# Reading an antibody interface on a TusA family sulfurtransferase

An arginine stands on a helix in the middle of this site, offering both a positive charge and a long side chain to lean against. It belongs to our target, a TusA family sulfurtransferase from Gammaproteobacteria, and the binder is an antibody Fv.

Target sequence: MVAHTKRDDAVFLDATGLRCPMPLLKAKKALNEIEPGTRLRVVATDPGSVRDFAVFSEQSGHALLESAEQDGRYTYLLEKRARQRA

Starting design: VH: QVQLVQSGAEVKKPGASVKVSCKASGYTFDNHHMHWVRQAPGQGLEWMGYILPGLALIKYAQNFQDRVTMTRDTSISTAYMELSRLRSDDTAVYYCARESNENGGSQPLDYWGQGTTVTVSS VL: DIVMSQSPSSLSASVGDRVTITCKSSQSLYESSVGKNYLAWYQQKPGKSPKLLIYWASTLQSGVPDRFSGSGSGTDFTLTISSLQPEDFATYYCQQGYDNWTFGQGTKLEIK

The two are predicted to dock like this:
């Protein structure tokens, strides 16, 4: 058993089999339903999702902590940004 | 059938702004990135950026980032590009172009509007 | 930005000739996770908007005549017209979609 334990308290979203931009649309919906600082892990199979998640992270301020590909599966770890202070 | 219809020609003075529209039909507007590309007289094509209408997800080309604004109105399937602080070298034909999504992350621009001529002169 | 260089800038050819146009990128356009090069070719006739001919370096767009073909990988790409027709008089652009979008400067094809 791998001793590496990423504390995976992230909400999980399976977006495999979906064509772009659907993985990101579902991810945004999921992010709207979680609290700031909570993480969302997304798995997708459309390579266009790499660009979509990168641009989304830059524009939204949600952190893209991981972006990885293996065997046609693309995994993203997003952290919902903190609420803006007044 | 996919169709992109752009607003008519504009003549502007230096320092003004121009806003070009692109009305889409024949496909799901929200689900395709819409690009803006311009072409100065006798010159090649220059990418300006895109918007994904369903999320208003925007990427600007670096050269335009401080002067361009891309928006859309999904209720009428229309994309907009506004270029501010115009100067004479902004004289060009401005195109909207749809990005294909048929092949999963494909990036070809498969349908183009007819173009909008913007002339900037004193 | 990825720079796209086309060659030649212009050429004249006769109906029936085989024509080649080359395009070189400053960086590889190959995406290993997909096995594709993010390179497209467009045709533009005077006064008209561009028309997509080829994407992913070698895939022919639907409705485009099969006398058009694309080849190459990495940084070096070629558009070939196997038997030039009068309607092929146009300017041709390559375009990379690997990192943002940039176009080659164009190749003007005049038919003699």
């Amino acid at each position: 058993m791998v001793a590496h334990t990423k504390r995976d308290d992230a909400v999980f979203l399976d977006a495999t089999g979906l064509r772009c931009p659907m993985p990101l649309l579902k991810a945004k919906k999921a992010l709207n339903e979680i609290e700031p600082g909570t993480r969302l892990r997304v798995v997708a199979t459309d390579p266009g999702s790499v660009r979509d998640f990168a641009v989304f992270s830059e524009q939204s301020g949600h952190a893209l902590l991981e972006s990885a590909e293996q065997d046609g599966r693309y995994t993203y770890l997003l952290e919902k940004r903190a609420r803006q202070r007044a | 059938q996919v169709q992109l219809v752009q607003s008519g020609a504009e003549v502007k003075k230096p320092g003004a702004s121009v806003k070009v529209s692109c009305k889409a039909s024949g496909y799901t507007f929200d689900n395709h990135h819409m690009h803006w590309v311009r072409q100065a007289p006798g010159q090649g094509l220059e990418w300006m950026g895109y918007i994904l209408p369903g999320l208003a997800l925007i990427k600007y080309a670096q050269n335009f980032q401080d002067r361009v604004t891309m928006t859309r109105d999904t209720s009428i399937s229309t994309a907009y590009m506004e270029l501010s602080r115009l100067r004479s070298d902004d004289t060009a034909v401005y195109y909207c172009a749809r990005e294909s999504n048929e092949n999963g992350g494909s990036q070809p621009l498969d349908y183009w509007g007819q173009g909008t001529t913007v002339t900037v002169s004193s | 930005d990825i720079v796209m260089s086309q060659s030649p800038s212009s050429l004249s050819a006769s109906v029936g000739d085989r024509v080649t146009i080359t395009c070189k990128s400053s960086q590889s356009l190959y995406e290993s996770s997909v096995g594709k090069n993010y390179l497209a070719w467009y045709q533009q006739k005077p006064g008209k908007s561009p028309k997509l001919l080829i994407y992913w370096a070698s895939t022919l767009q639907s409705g485009v005549p099969d006398r058009f073909s694309g080849s190459g990988s990495g940084t070096d790409f070629t558009l070939t017209i196997s038997s030039l027709q009068p309607e092929d008089f146009a300017t041709y652009y390559c375009q990379q979609g690997y990192d943002n979008w940039t176009f080659g400067q164009g190749t003007k094809l005049e038919i003699k």

Nothing here has been measured: every structure and every effect on binding is a model's prediction. Binder residues are marked HC (heavy chain) or LC (light chain), unmarked residues are the target's, and numbering runs sequentially along each chain.

At the start, that arginine, Arg51, meets HC His33, HC Tyr50 and HC Glu99. CDR-H2 covers a largely hydrophobic patch including Leu24, Leu25, Val55 and Phe56, while CDR-H3 reaches Asp46. Each trial builds on the best design so far, called the reference, and is judged against it.

## LC Asp99 to Ser

LC Asp99, in CDR-L3, has no lasting contact with the target. Would serine hurt how this binder sticks?

No, the model predicts no real effect. Serine makes no lasting contact either, so the charge seems to matter little. The reference stays.

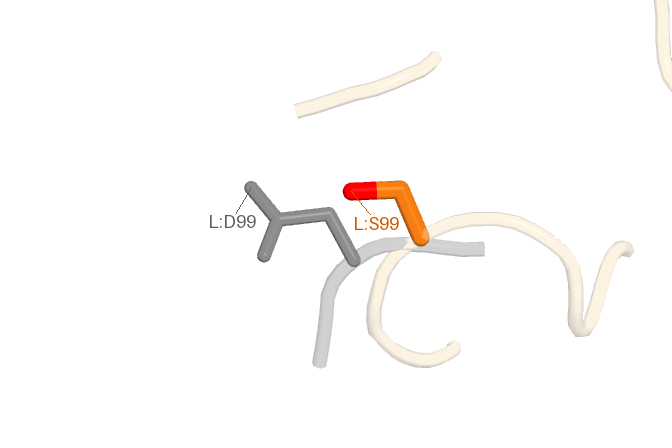
LC Asp99 (gray) to Ser (orange), with no target residue (blue in other close-ups) near enough to draw. Dashes in these pictures mark polar contacts in a single prediction; the description keeps to bonds found in a majority of the models.

## HC Leu57 to Ile

HC Leu57, in CDR-H2, rests against Val55 and Phe56. Can you tell whether isoleucine compromises binding?

It does, severely, in the prediction, and we keep leucine. The model cannot place this variant reliably. Isoleucine is just as hydrophobic, so shape is the likely difficulty.

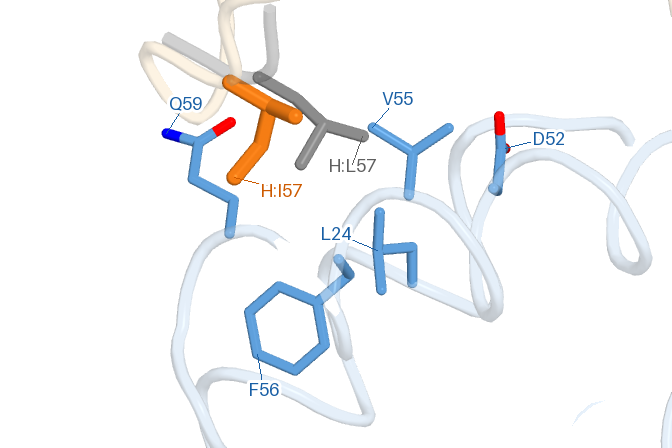
HC Leu57 to Ile, with target Leu24, Asp52, Val55, Phe56 and Gln59.

## HC Ile58 to Thr and HC Gly104 to Lys

HC Ile58 makes a backbone hydrogen bond to Gln59, and HC Gly104, in CDR-H3, grazes Asp46 and Pro47. With threonine and lysine respectively, is binding stronger or weaker?

Stronger, by prediction, and this becomes the reference. Threonine keeps the bond, and lysine lies against Asp46 and Pro47, where its charge may suit the aspartate. HC Leu55 gains Phe56, although some contacts go, including the backbone bond from HC Ala56 to Gln59. This trial alone cannot divide the credit.

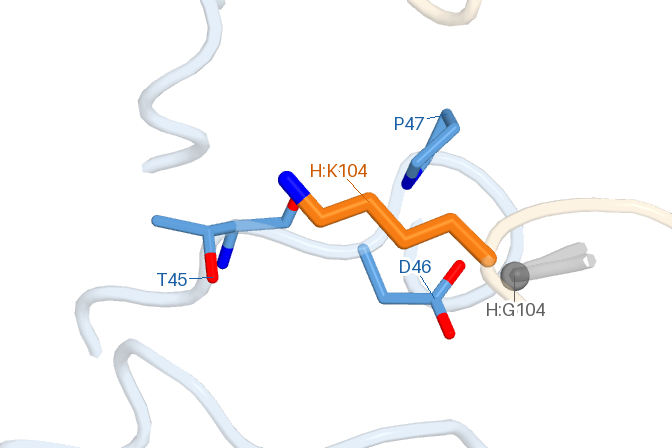
HC Gly104 to Lys, with target Thr45, Asp46 and Pro47.

## HC Ala56 to Gly, HC Leu57 to Val and LC Asp99 to Ser

HC Ala56 brushes Gln59, HC Leu57 presses on Val55, Phe56 and Gln59, and LC Asp99 still lacks a partner. Does the variant with glycine, valine and serine retain, exceed or fall short of the reference's binding?

It is predicted to exceed it, and all three replacements carry forward. Glycine still brushes Gln59, valine holds Val55 and Phe56, and serine just reaches Arg51. Serine alone was neutral, which points tentatively to the HC pair. Valine branches next to the backbone as isoleucine does, so branching alone cannot explain the earlier loss; smaller size or a flexible neighbor may let it fit.

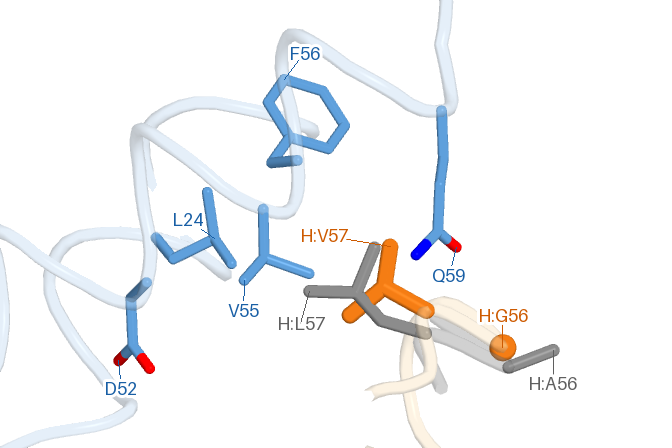
HC Leu57 to Val and HC Ala56 to Gly, with target Leu24, Asp52, Val55, Phe56 and Gln59.

## HC Gly54 to Ala

HC Gly54, in CDR-H2, skims Leu25. Would alanine tighten or loosen the grip?

Neither, the model suggests, so glycine stays. The new methyl group meets Leu25, and Arg51 gains contacts with HC His33, HC Tyr50 and HC Glu99. However, HC His33 leaves Pro21, and LC Tyr98 loses its backbone bond to Arg51. These changes may cancel.

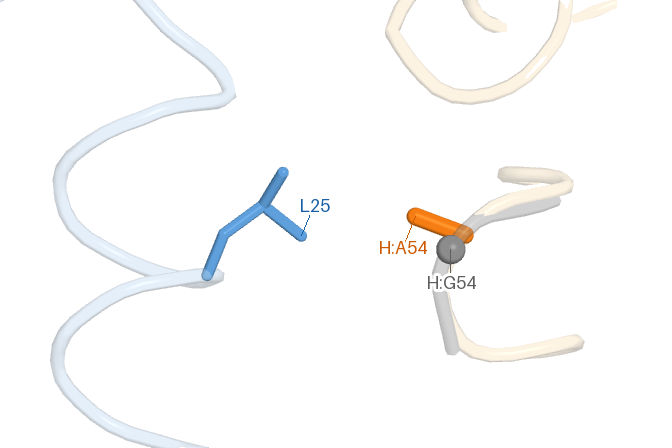
HC Gly54 to Ala, with target Leu25.

## HC Asn103 to Trp

HC Asn103, in CDR-H3, lightly touches Arg19 and Asp46. Would tryptophan hurt binding?

Yes, it is predicted to hurt badly, and it is dropped. Tryptophan touches the same pair just as lightly, and the shifts elsewhere match those of the neutral alanine trial. The contacts do not explain this loss.

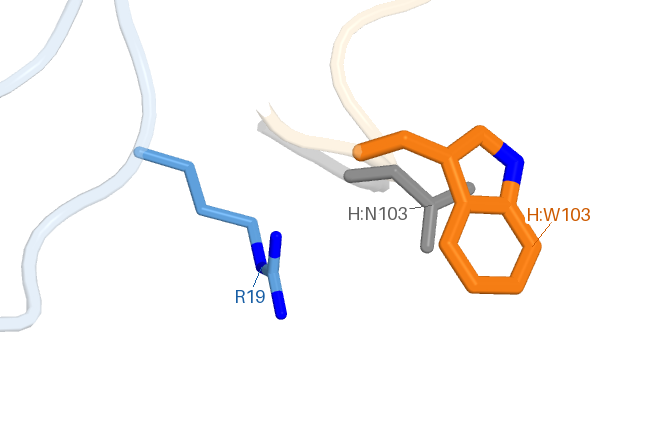
HC Asn103 to Trp, with target Arg19.

## HC Asn101 to Leu, LC Val34 to Trp and LC Ser99 to Thr

HC Asn101, in CDR-H3, skirts Arg19, Cys20 and Pro21. LC Val34, in CDR-L1, sits against Pro47, and LC Ser99 grazes Arg51. Do leucine, tryptophan and threonine in their places compromise binding?

Yes, predicted binding falls steeply, and the reference stands. No dependable pose emerges. Crowding at either target loop is plausible, but no single replacement can be blamed.

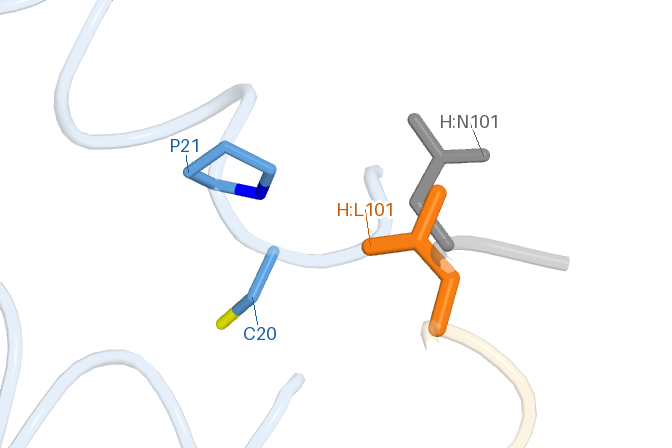
HC Asn101 to Leu, with target Cys20 and Pro21.

## HC Thr58 to Ile

HC Thr58 has a backbone hydrogen bond to Gln59. Which word fits binding once isoleucine returns, stronger or weaker?

Weaker, the model says, so threonine stays and earns some credit of its own. The bond survives, and the other shifts resemble those in a neutral trial. Contacts leave the reason open, though a small polar side chain may suit the loop better.

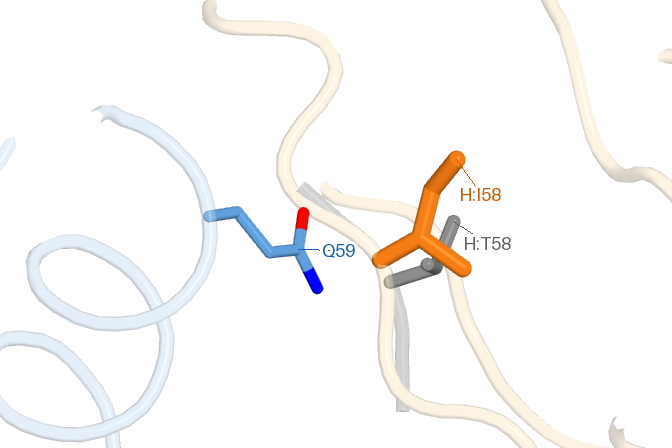
HC Thr58 to Ile, with target Gln59.

## LC Ser99 to Gln

LC Ser99 lies at the fringe of Arg51. Does a glutamine variant retain, exceed or fall short of the reference's binding?

It retains it, as computed, and serine stays. Glutamine finds no stable partner, while Arg51 trades LC Tyr98 for HC Tyr50 and HC Glu99. This position appears to accept several polar side chains.

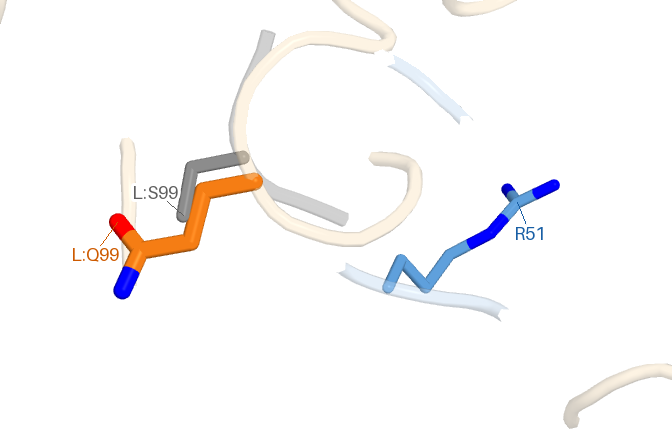
LC Ser99 to Gln, with target Arg51.

## HC His32 to Tyr

HC His32, in CDR-H1, makes no persistent target contact. Would tyrosine tighten or loosen the grip?

Neither is expected, and the reference is unchanged. Tyrosine also stays clear of the target, which probably explains the indifference. The bond from LC Tyr98 to Arg51 disappears without evident cost.

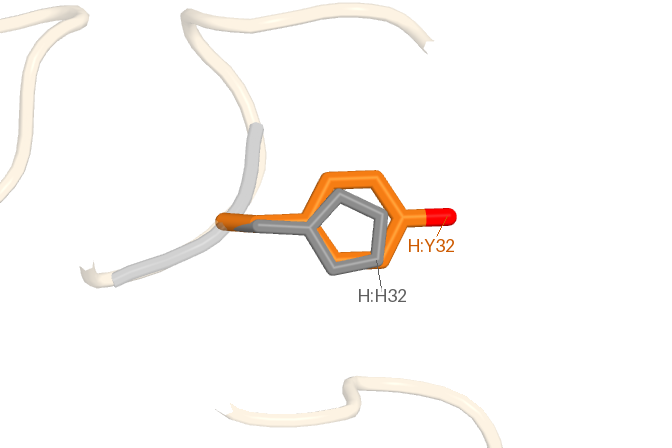
HC His32 to Tyr, with no target residue near enough to draw.

## HC Glu102 to Ile

HC Glu102, in CDR-H3, forms a backbone hydrogen bond with Arg19. Would isoleucine hurt how the binder sticks?

Yes, the predicted harm is large, and glutamate stays. The backbone bond persists, and the shifts around Pro21 and Arg51 also occur in neutral trials. Perhaps glutamate's negative charge helps near Arg19 even without a salt bridge.

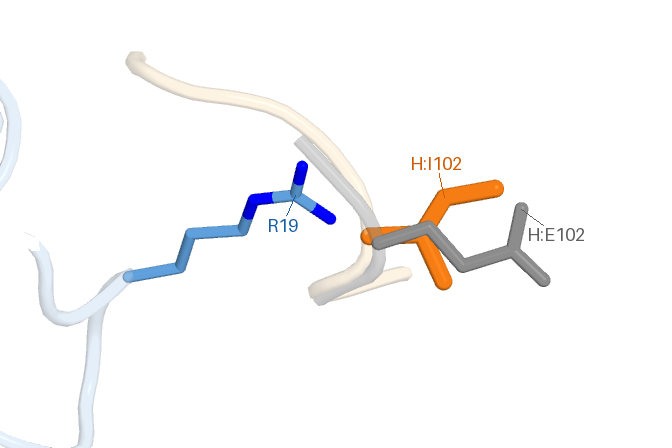
HC Glu102 to Ile, with target Arg19.

## HC Asn101 to Phe

HC Asn101 sits lightly against Arg19, Cys20 and Pro21. Can you tell whether phenylalanine, on its own, compromises binding?

It does, heavily, in the model, and is set aside. The variant has no trustworthy pose from which to read contacts. A bulky nonpolar ring may not fit beside this target loop.

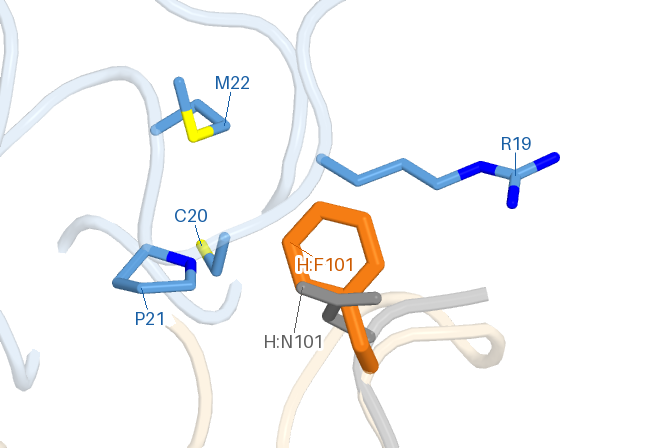
HC Asn101 to Phe, with target Arg19, Cys20, Pro21 and Met22.

## LC Asn100 to Trp

LC Asn100, in CDR-L3, only just reaches Arg51. Is binding with tryptophan stronger or weaker?

Stronger, the model predicts, giving a new reference. Tryptophan lies against Arg51 and Val55, and HC Ser106 gains a hydrogen bond to Arg51. HC His33 loses Pro21, and LC Tyr98 loses its bond to Arg51. The broad indole ring probably suits this spot because it can attract arginine's charge while covering a hydrophobic neighbor.

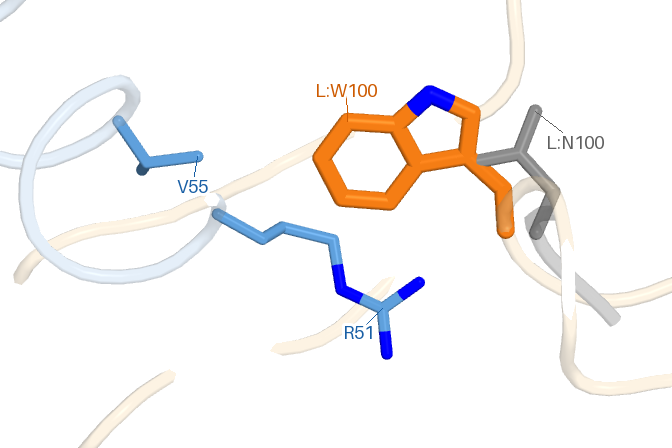
LC Asn100 to Trp, with target Arg51 and Val55.

## HC Gly54 to Val, HC Asn101 to Trp and HC Ser106 to His

HC Gly54 skims Leu25, HC Asn101 now has a backbone hydrogen bond to Arg19, and HC Ser106 bonds to Arg51. With valine, tryptophan and histidine, does binding match, exceed or fall short of the reference?

It falls far short in the prediction, and none is kept. The model finds no convincing arrangement. All three add bulk; tryptophan is a suspect after the phenylalanine result, but its effect is not isolated.

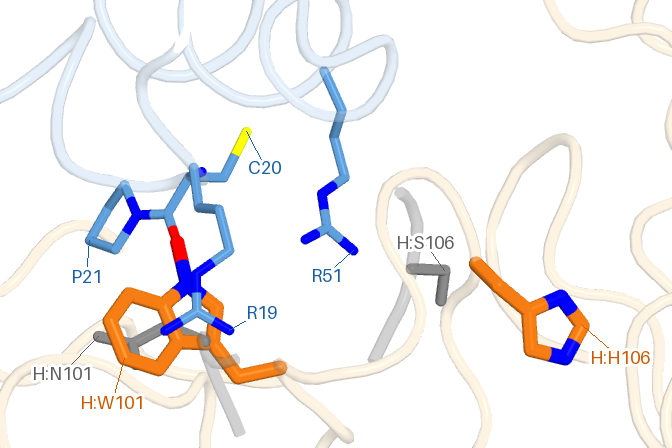
HC Asn101 to Trp and HC Ser106 to His, with target Arg19, Cys20, Pro21 and Arg51.

## HC Leu55 to Gly, HC Glu102 to Asp and LC Gly97 to Glu

HC Leu55 nestles among Leu24, Leu25, Lys28 and Phe56. HC Glu102 has its backbone bond to Arg19, and LC Gly97 brushes Arg51. Would glycine, aspartate and glutamate tighten or loosen the grip?

Loosen it greatly, by prediction, so the reference holds. The pose becomes uncertain. Removing leucine plausibly uncovers the hydrophobic patch, though either other replacement could contribute.

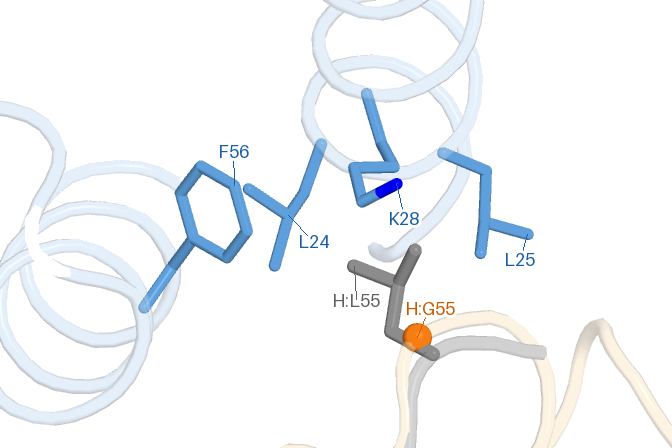
HC Leu55 to Gly, laid onto the earlier design's pose, with target Leu24, Leu25, Lys28 and Phe56.

## HC Asn101 to His

HC Asn101 meets Arg19 through a backbone hydrogen bond. Would histidine hurt binding?

Yes, it is predicted to hurt, and asparagine stays. Histidine merely grazes Arg19, Cys20 and Pro21, and both that bond and the one from HC Ser106 to Arg51 are lost. Even a polar ring may push CDR-H3 out of position.

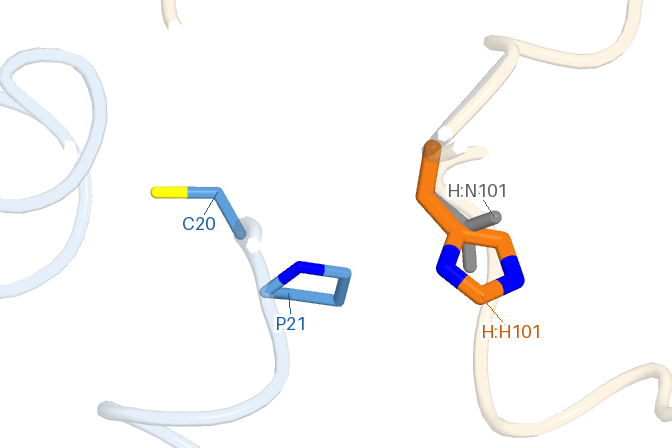
HC Asn101 to His, with target Cys20 and Pro21.

## HC Asn31 to Asp, HC Asn103 to Asp and HC Lys104 to Glu

HC Asn31 leans on Met22 and Leu25, HC Asn103 grazes Arg19 and Asp46, and HC Lys104 lies along Asp46 and Pro47. Does making all three acidic compromise binding?

Yes, computed binding drops sharply, and we discard the set. No reliable pose remains. Repulsion from Asp46 is a reasonable guess, but the effects cannot be separated.

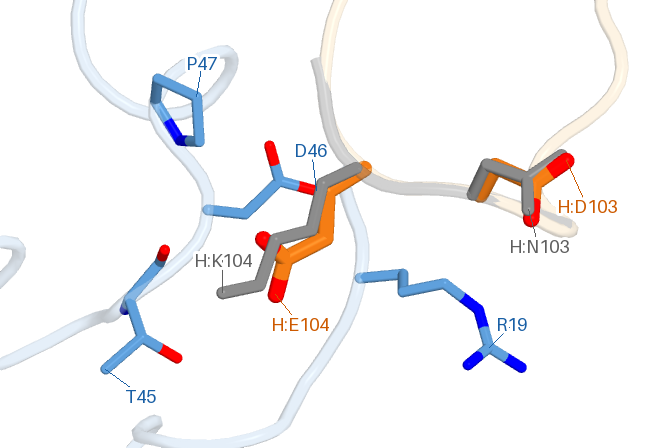
HC Lys104 to Glu and HC Asn103 to Asp, laid onto the earlier design's pose, with target Arg19, Thr45, Asp46 and Pro47.

## HC His32 to Leu, HC Leu52 to Tyr and HC Leu55 to Trp

HC His32 now brushes Pro21, HC Leu52 covers Pro21 and Leu25, and HC Leu55 meets Leu24, Leu25, Lys28 and Phe56. With leucine, tyrosine and tryptophan, is binding stronger or weaker?

Much weaker, as modelled, and the reference stays. The binder cannot be placed with confidence. Large rings may overfill the space the leucines occupy, although none of these replacements is tested alone.

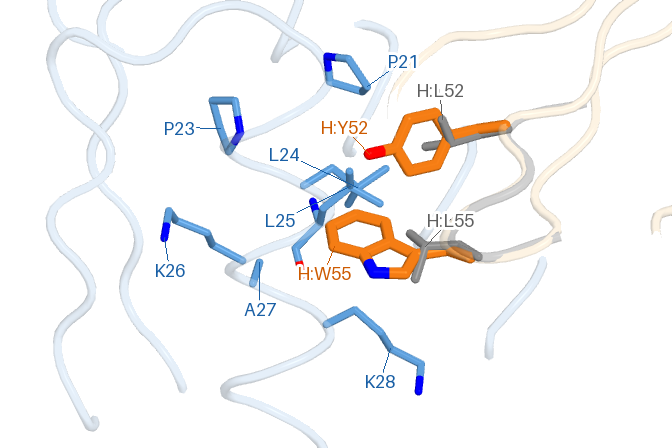
HC Leu55 to Trp and HC Leu52 to Tyr, laid onto the earlier design's pose, with target residues including Pro21, Leu24, Leu25 and Lys28.

## What this target wants

The best design overall carries HC Ala56 to Gly, HC Leu57 to Val, HC Ile58 to Thr, HC Gly104 to Lys, LC Asp99 to Ser and LC Asn100 to Trp. It is predicted to bind far better than the start, with a confidently modelled interface.

Final design: VH: QVQLVQSGAEVKKPGASVKVSCKASGYTFDNHHMHWVRQAPGQGLEWMGYILPGLGVTKYAQNFQDRVTMTRDTSISTAYMELSRLRSDDTAVYYCARESNENKGSQPLDYWGQGTTVTVSS VL: DIVMSQSPSSLSASVGDRVTITCKSSQSLYESSVGKNYLAWYQQKPGKSPKLLIYWASTLQSGVPDRFSGSGSGTDFTLTISSLQPEDFATYYCQQGYSWWTFGQGTKLEIK

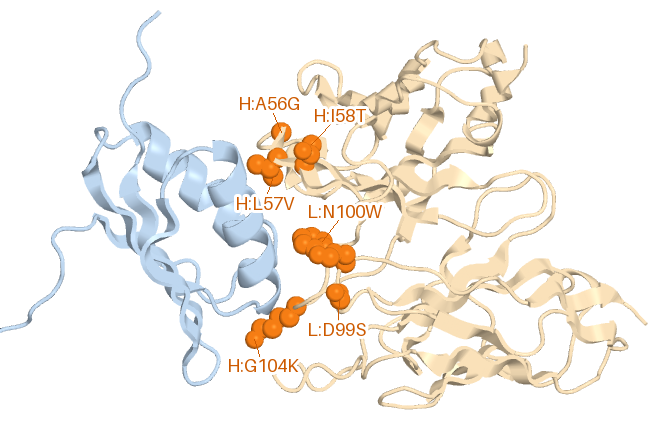
The final complex, with the target pale blue, the binder pale orange and side chains that differ from the start as orange spheres.

At Arg51, the predictions favor an aromatic surround with a polar partner: LC Trp100 and LC Trp101 lie against it, and HC Ser106 supplies a hydrogen bond. Next door, HC His33 bonds to Asp52.

Across Pro21, Leu24, Leu25, Val55 and Phe56, they favor moderately sized aliphatic side chains, namely HC Leu52, HC Leu55 and HC Val57, the last tested only beside HC Gly56. HC Asn31 covers Met22 and Leu25, and HC Thr58 is preferred to isoleucine at the backbone bond with Gln59.

Along the target's loops, they favor a polar CDR-H3, with compact HC Asn101 and acidic HC Glu102 by Arg19, and HC Asn103, HC Lys104 and HC Gly105 by Asp46. LC Val34 joins the lysine on Pro47.

The predictions tolerate some variation at HC 32, HC 54 and LC 99. They disfavor isoleucine at HC 57 or HC 102 and rings at HC 101 or HC 103. Less certainly, because those replacements come in groups, they also argue against stripping or enlarging the CDR-H2 leucines and against placing acids near Asp46.